# Minibinder mutations against an Hpt domain-containing protein

The starting design was an 86-residue helical minibinder, set against a mostly helical surface of an Hpt domain-containing protein from Gammaproteobacteria. All structures and outcomes here came from computed predictions of the interface, not from measurements.

Target sequence: MEEAPPASGGIENDPELQEIFKQETSSHFATISGFIEQTRAGNNDAAQIPAEIPRAFHTICGSARMVGLMPLASLNKSLELYTDSLVEQQQAPDKTALALMEDGVDTGKALIAWLFDKSQAEPNIESLLSRIEAAGQRRRPSAPKKQPTTDTPPESN

Starting design: SFGNLSPEEIREILRKIRIPDPKEMAEKFLELIQEVLGVSFSEEEKEKIRKELEYHLREYDANDEYLLLMFYAFIKVLSEVKRRQQ

Predicted starting complex, target first:
């Protein structure tokens, strides 16, 4: 009883593949969410994001590419690069970094939920991608900067 | 579908054939795919599939869950390709 006369051959028409994909990505989302929770609770005094975090985003990106869910792949690639830069800078994640990672996890889960139920609108990722890119650019040119206090207010767009 | 192998049976097979070398693992993975689909790919097709499998095995953390995802995703795509070649 496997009439899947598929208009597409992708994951949308394969509940078994969908469940395997969800299980695989859930493990990585949990790694990221656990880090965010521990950091916000003050239980993580480490000054830097562990390499495990960009690795989790990297693997979600690979999984998404494999099943053709390209918005999820793009989002997680962007977060992989952003968090990898934080690891390189050896800085504790600030509130902006944690919010971006949290929004990435939430949006990623929404994309997967949309995959299972196309009656809802596809989550839009463009605003989040722009926020991640902007945050990453502020951190990269980090020679001995001298504009400390006034020109980087927390919500400066 | 792919016969009567359950996801748990496939997981166990993948665990047993797992080899640290990505090239050797890609070869065993391709053999499993051909056996499950009951098809034989051309040498040109096999080379393309091997390359893609090897890429995932080198690039990502290919733990047991990722290998299972790889198996089902590749089976899905390759069975569609063969169906469209009719």
């Amino acid at each position: 009883m496997e009439e899947a006369p598929p208009a597409s051959g992708g994951i949308e028409n394969d509940p078994e593949l969908q469940e395997i994909f969800k299980q695989e990505t859930s493990s990585h989302f949990a790694t990221i969410s656990g880090f965010i929770e521990q950091t916000r609770a003050g239980n993580n005094d480490a000054a830097q994001i562990p390499a495990e975090i960009p690795r989790a985003f990297h693997t979600i990106c690979g999984s998404a590419r494999m099943v053709g869910l390209m918005p999820l792949a793009s989002l997680n690639k962007s977060l992989e690069l952003y968090t990898d830069s934080l690891v390189e800078q050896q800085q504790a994640p600030d509130k902006t970094a944690l919010a971006l990672m949290e929004d990435g996890v939430d949006t990623g889960k929404a994309l997967i939920a949309w995959l299972f139920d196309k009656s809802q609108a596809e989550p839009n990722i463009e605003s989040l991608l722009s926020r991640i890119e902007a945050a990453g650019q502020r951190r990269r040119p980090s020679a001995p900067k001298k504009q400390p206090t006034t020109d980087t207010p927390p919500e400066s767009n | 579908s792919f016969g009567n192998l359950s996801p748990e049976e496939i997981r166990e097979i993948l665990r047993k054939i797992r080899i640290p070398d990505p090239k050797e693992m890609a070869e065993k993975f391709l053999e499993l795919i051909q056996e499950v689909l009951g098809v034989s790919f051309s040498e040109e097709e096999k080379e393309k599939i091997r390359k893609e499998l090897e890429y995932h095995l080198r690039e990502y953390d290919a733990n047991d869950e990722y290998l299972l995802l790889m198996f089902y995703a590749f089976i899905k795509v390759l069975s569609e390709v063969k169906r469209r070649q009719q």

Binder helix 4 supplied most of the interface. Its Leu69 lay among target Ile20, Phe21, Glu24, Ser63 and Met66, flanked by binder Tyr66, Leu68, Met70, Tyr72 and Ala73. Binder Glu59 and Tyr60 met target His58, while binder Pro7 touched target Glu16. Each design below mutated the template, meaning the best binder so far, and was compared with it.

## 1. Pro7Lys

Pro7Lys was predicted to be neutral, and the template stayed the same. In helix 1, the proline's contact with target Glu16 gave way to lysine packing on target Ile20, and binder Ser1 gained a backbone hydrogen bond to target Glu16. The exchange apparently balanced out.

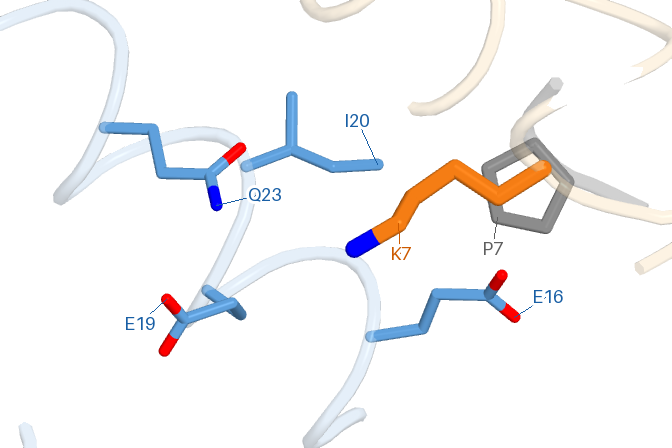
Pro7Lys near target Glu16, Glu19, Ile20 and Gln23, with the old side chain gray, the new one orange and target residues blue. Throughout, dashed lines are the polar contacts of just the one model drawn; some don't hold up in repeat predictions, and the text doesn't count them.

## 2. Ser1Lys, Pro7Asn, Tyr60Gln

Together, Ser1Lys, Pro7Asn and Tyr60Gln were predicted to be strongly deleterious. The binder could no longer be placed reliably. Its Ser1 had made no lasting contact, Pro7 had touched target Glu16, and loop residue Tyr60 had covered target His58 and Gly62. Losing that aromatic ring may have mattered, but it was not tested alone.

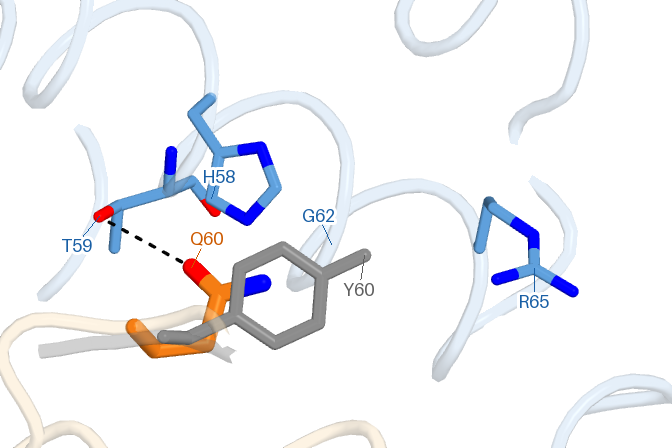
Tyr60Gln beside target His58, Thr59, Gly62 and Arg65.

## 3. Pro7Lys, Glu65Gln, Tyr66Phe, Val81Ile

The combination of Pro7Lys, Glu65Gln, Tyr66Phe and Val81Ile was predicted to be beneficial and became the template. In helix 4, Glu65 had only grazed target Gln23 and Glu24. In a shifted pose, Gln65 packed against both and hydrogen-bonded to target Gln23 and the backbone of target Ile20. Removing a negative charge beside a glutamate plausibly helped.

Binder Phe66 kept the tyrosine's packing on target Glu24, Thr59 and Met66, but not Ser63. The new contacts of design 1 reappeared, and binder Ile81 stayed off the interface. No single mutation could be credited.

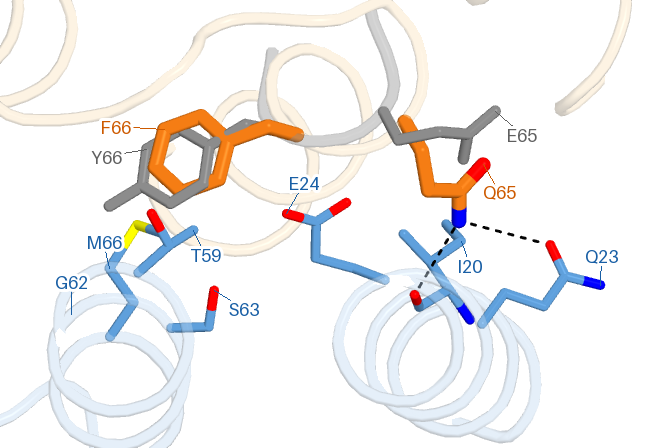
Tyr66Phe and Glu65Gln among target Ile20, Gln23, Glu24, Thr59, Ser63 and Met66.

## 4. Phe66Leu, Leu69Val, Lys76Arg

A strongly deleterious effect was predicted for Phe66Leu, Leu69Val and Lys76Arg, and no dependable pose emerged. Binder Phe66 and Leu69 had both packed against target Met66 and its surroundings, while binder Lys76 had formed a salt bridge with target Asp14. Arginine preserved that positive charge, but the smaller hydrophobic side chains may have left the center of the interface underfilled.

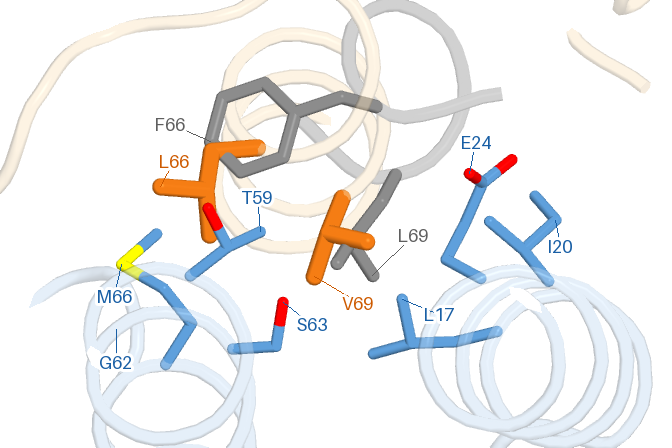
Leu69Val and Phe66Leu facing target Ile20, Glu24, Thr59, Ser63 and Met66.

## 5. Phe2Tyr, Leu5Tyr, Asp61Tyr, Lys76Arg

The design carrying Phe2Tyr, Leu5Tyr, Asp61Tyr and Lys76Arg was predicted to be strongly deleterious, with its placement left uncertain. The tyrosines replaced loop residues that had no steady target contact, so only the binder's Lys76, paired with target Asp14, had been directly engaged. Sharing Lys76Arg with design 4 made that mutation a suspect, although altered loops could also have been responsible.

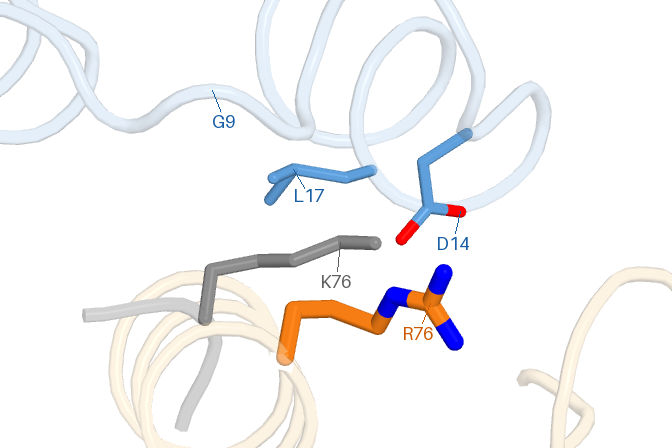
Lys76Arg near target Gly9, Asp14 and Leu17.

## 6. Tyr60Leu, Asp61Pro, Leu69Ile, Ala73Gly

Tyr60Leu, Asp61Pro, Leu69Ile and Ala73Gly were jointly predicted to be highly deleterious and gave no convincing complex. Binder Tyr60 had rested on target His58, Thr59 and Gly62, and binder Leu69 and Ala73 on target Met66. Isoleucine's different branching and glycine's missing methyl group may have loosened the packing of helix 4. Proline could also have distorted the preceding loop, though Asp61 itself had not engaged the target.

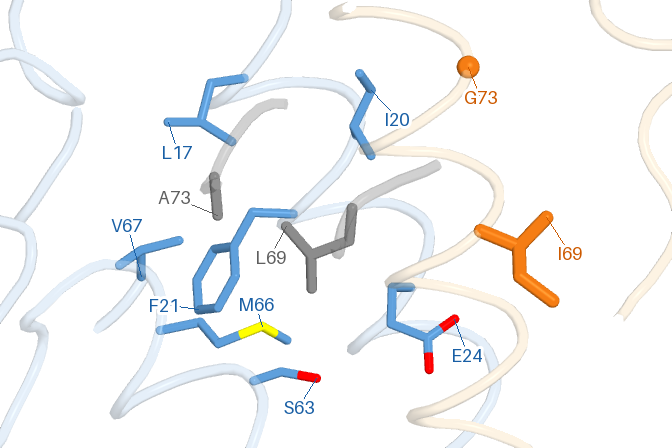
Leu69Ile and Ala73Gly, laid onto the template's pose, with target Leu17, Ile20, Phe21 and Met66.

## 7. Lys7His, Glu59Lys

Pairing Lys7His with Glu59Lys was predicted to be strongly deleterious, and the binding mode became unclear. Binder Lys7 had leaned on target Ile20, while Glu59 in helix 3 had packed against and hydrogen-bonded to target His58. Since binder position 7 had accepted both proline and lysine, the charge reversal beside the target histidine seemed the likelier cause.

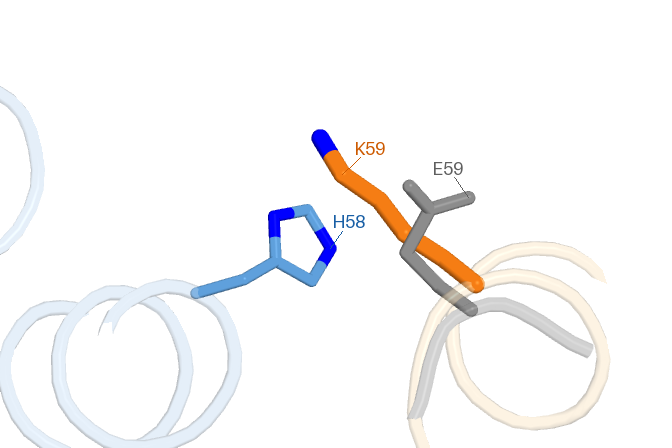
Glu59Lys next to target His58.

## 8. Ile19Thr

On its own, Ile19Thr was predicted to be beneficial, and it was carried forward. It put a smaller, more polar side chain in a binder loop. Neither residue made steady contact with the target, so the contacts did not explain the gain.

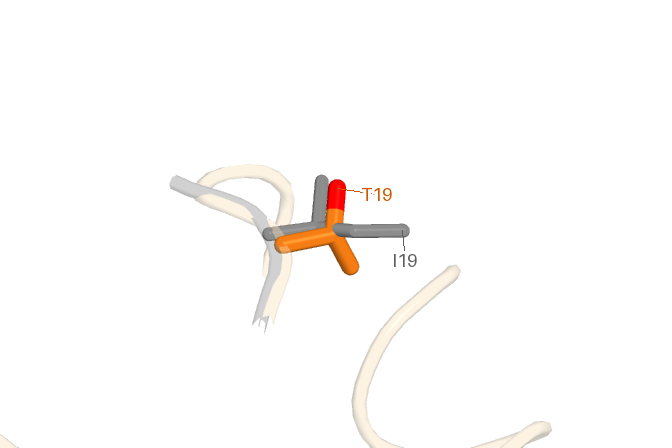
Ile19Thr, with no target residue close enough to draw.

## 9. Leu68Tyr, Leu69Phe, Tyr72Trp, Arg84Leu

The helix 4 mutations Leu68Tyr, Leu69Phe, Tyr72Trp and Arg84Leu were predicted to be deleterious. Binder Phe69 kept the leucine's partners and also reached target Leu17 and Val67. Binder Tyr68 and Trp72 stayed on target Ile20, but the tryptophan lost the tyrosine's hydrogen bond and packing with target Glu16. Binder position 84 remained unengaged.

Elsewhere, binder Gln65 lost its hydrogen bond to target Ile20, binder Met70 left target Met66, and binder Lys7 traded target Ile20 for a salt bridge with target Glu16. The larger rings may have gained reach at the expense of their neighbors' fit.

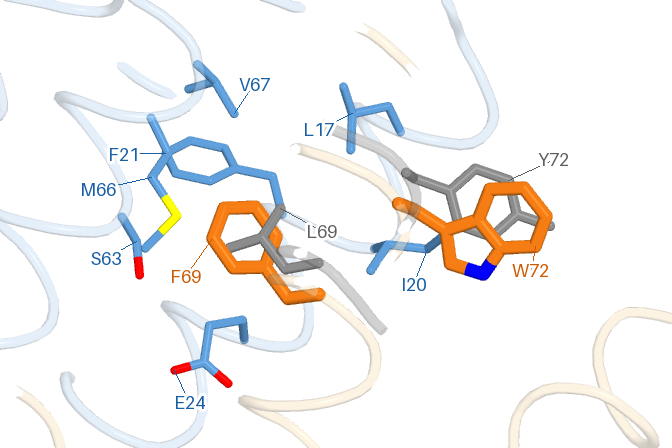
Leu69Phe and Tyr72Trp against target Leu17, Ile20, Phe21, Met66 and Val67.

## 10. Leu78Ala

The prediction for Leu78Ala was deleterious. This helix 4 position had no lasting target contact before or after. The shorter side chain may have weakened the binder's own packing, but the interface offered no explanation.

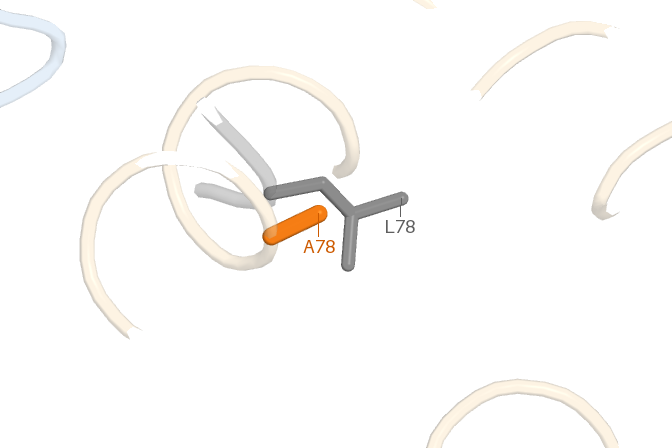
Leu78Ala, too far from the target for any of its residues to appear.

## 11. Tyr60Phe, Phe66Arg, Lys76Gly, Val77Pro

Introducing Tyr60Phe, Phe66Arg, Lys76Gly and Val77Pro was predicted to be strongly deleterious. The pose moved, and binder Phe60 came away from target His58, Thr59 and Gly62. Binder Arg66 formed a salt bridge with target Glu24 and a hydrogen bond to target Ser63, but no longer covered target Thr59 or Met66. Binder Gly76 gave up the salt bridge to target Asp14 and, with proline beside it, probably destabilized helix 4.

Binder Glu59 and Gln65 also lost hydrogen bonds. New salt bridges from helix 1 to target Asp14 and Glu16 evidently did not compensate.

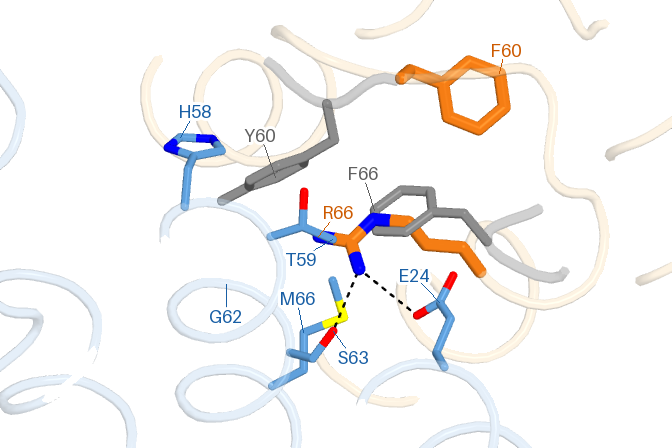
Phe66Arg and Tyr60Phe near target Glu24, His58, Thr59, Ser63 and Met66.

## 12. His56Tyr, Ala73Val, Ser79Thr

His56Tyr, Ala73Val and Ser79Thr were predicted to be beneficial as a set and entered the template. Binder Tyr56 in helix 3 and Val73 in helix 4 packed against target Met66, as their predecessors had, while binder Thr79 made no steady contact. Binder Lys76 lost its packing on target Asp14 but kept the salt bridge. Larger, more hydrophobic side chains may have enclosed the methionine better, though none was tested separately.

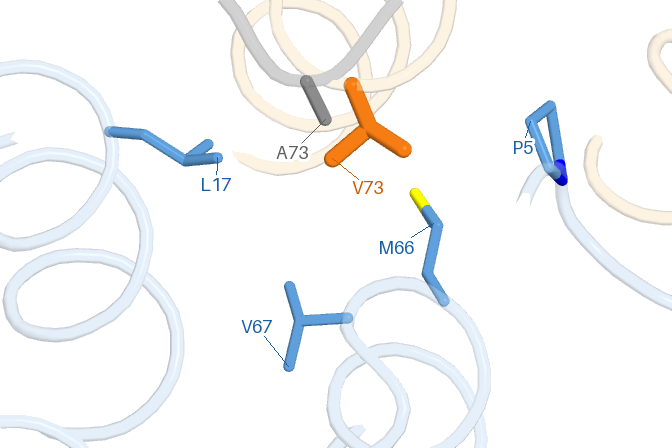
Ala73Val with target Pro5, Leu17, Met66 and Val67.

## 13. Phe66Arg

Made alone, Phe66Arg was predicted to be strongly deleterious. The arginine gained a salt bridge with target Glu24 and hydrogen bonds to target Ser63 and the Thr59 backbone. However, the ring's packing on target Met66 disappeared, and binder Glu59 lost packing and a hydrogen bond with target His58. This site had accommodated tyrosine and phenylalanine, suggesting that aromatic packing was worth more here than added polar bonds.

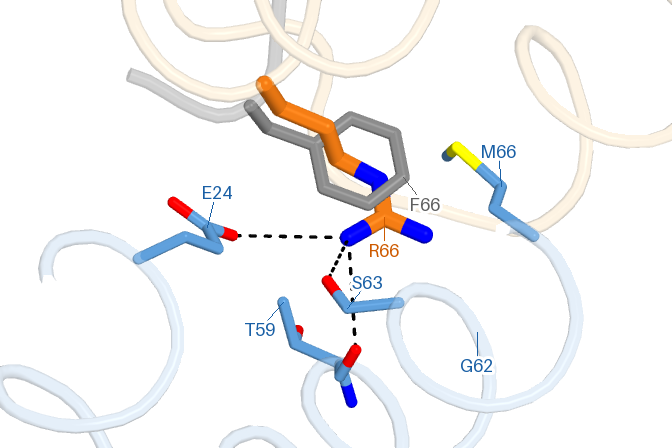
Phe66Arg among target Glu24, Thr59, Gly62, Ser63 and Met66.

## 14. Glu52Ser, Gln65His

Glu52Ser with Gln65His was predicted to be highly deleterious. Binder Glu52 in helix 3 had packed against target Glu2, whereas serine only brushed target Glu3, Ala4 and Pro5. Binder His65 still lay against target Gln23 and Glu24 but lacked the glutamine's hydrogen bonds. The rigid ring perhaps could not match the amide's geometry, although either mutation could have contributed.

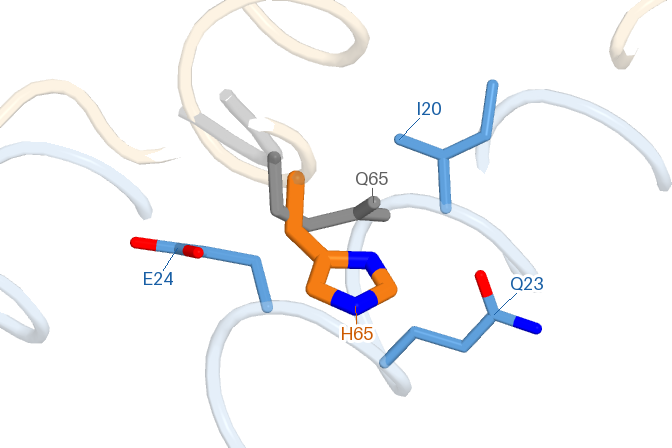
Gln65His beside target Ile20, Gln23 and Glu24.

## 15. Glu59Ala, Gln65Tyr, Leu69Glu

For Glu59Ala, Gln65Tyr and Leu69Glu, the predicted effect was strongly deleterious, with no trustworthy pose. The mutations removed side chains that had hydrogen-bonded to target His58, Gln23 and Ile20. They also put a carboxylate where leucine had met target Ile20, Phe21 and Met66. Burying a charge there was probably costly, but its share could not be separated.

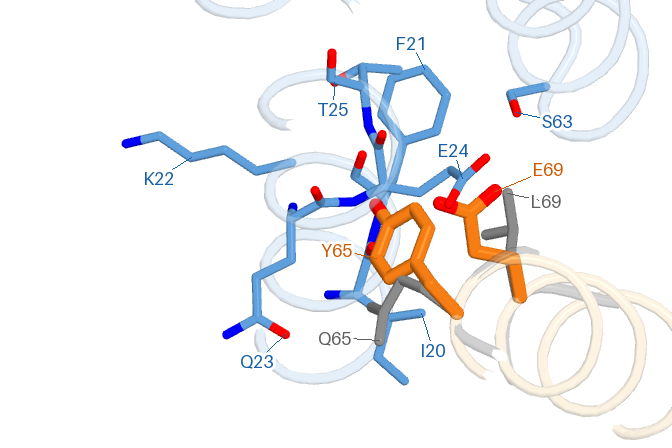
Leu69Glu and Gln65Tyr, laid onto the template's pose, near target Ile20, Phe21, Gln23 and Glu24.

## 16. Asn63Val, Phe74Tyr

Asn63Val and Phe74Tyr were together predicted to be deleterious. The binder loop lost the faint contact of its Asn63 with target Glu24, and Tyr74 in helix 4 newly reached target Pro5. Binder Gln65 stopped packing against target Gln23. A branched valine may have strained the loop, or the added hydroxyl may have suited its surroundings poorly.

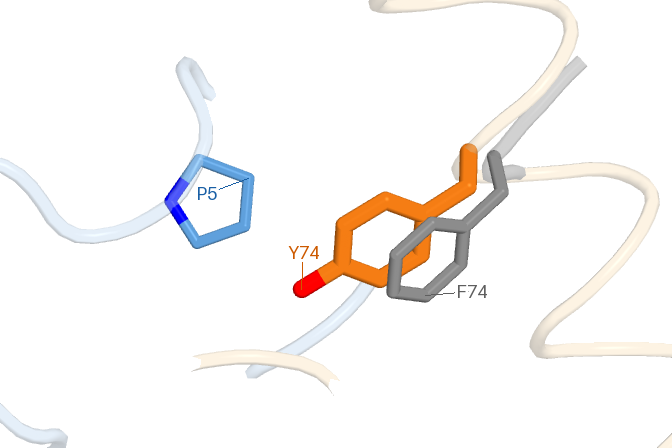
Phe74Tyr next to target Pro5.

## 17. Ile13Leu, Asn63Gly

A beneficial effect was predicted for Ile13Leu with Asn63Gly, and both were kept. Position 13 in binder helix 1 stayed off the interface, and glycine gave up the asparagine's slight touch on target Glu24. The contacts did not account for the gain. Glycine may have eased the loop into helix 4 in a way valine could not.

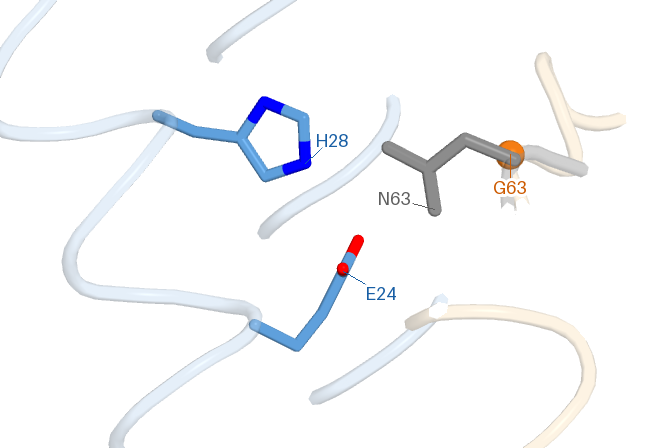
Asn63Gly near target Glu24 and His28.

## The final design and what the target favored

Design 17 was the best overall, predicted to be far better than the start and modelled with a confident interface. It carried Pro7Lys, Ile13Leu, Ile19Thr, His56Tyr, Asn63Gly, Glu65Gln, Tyr66Phe, Ala73Val, Ser79Thr and Val81Ile.

Final sequence: SFGNLSKEEIRELLRKIRTPDPKEMAEKFLELIQEVLGVSFSEEEKEKIRKELEYYLREYDAGDQFLLLMFYVFIKVLTEIKRRQQ

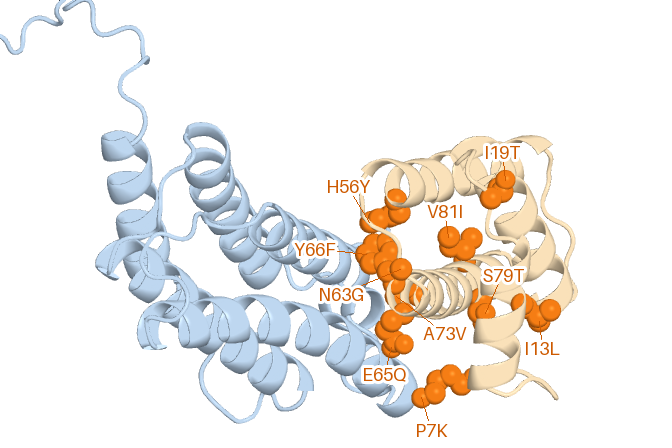
The final complex, with the target pale blue, the binder pale orange and side chains that differ from the start as orange spheres.

The predictions favored a closely fitted hydrophobic face over target Ile20, Phe21 and Met66. On the binder, that meant an aromatic ring at position 66 and leucines at 68 and 69, with Tyr56, Met70 and Val73 around the target methionine. At the polar rim, the preferred designs paired binder Gln65 with target Gln23 and the Ile20 backbone, binder Glu59 and Tyr60 with target His58, binder Tyr72 with target Glu16, and binder Lys76 with target Asp14. Away from the interface, single mutations supported threonine at binder position 19 and leucine at 78.

The clearest thing to avoid was arginine at binder position 66, despite its extra polar bonds. Evidence from combined mutations also argued against resizing or charging the binder's Leu69, replacing its Glu59, Tyr60, Gln65 or Lys76, and putting glycine or proline into helix 4.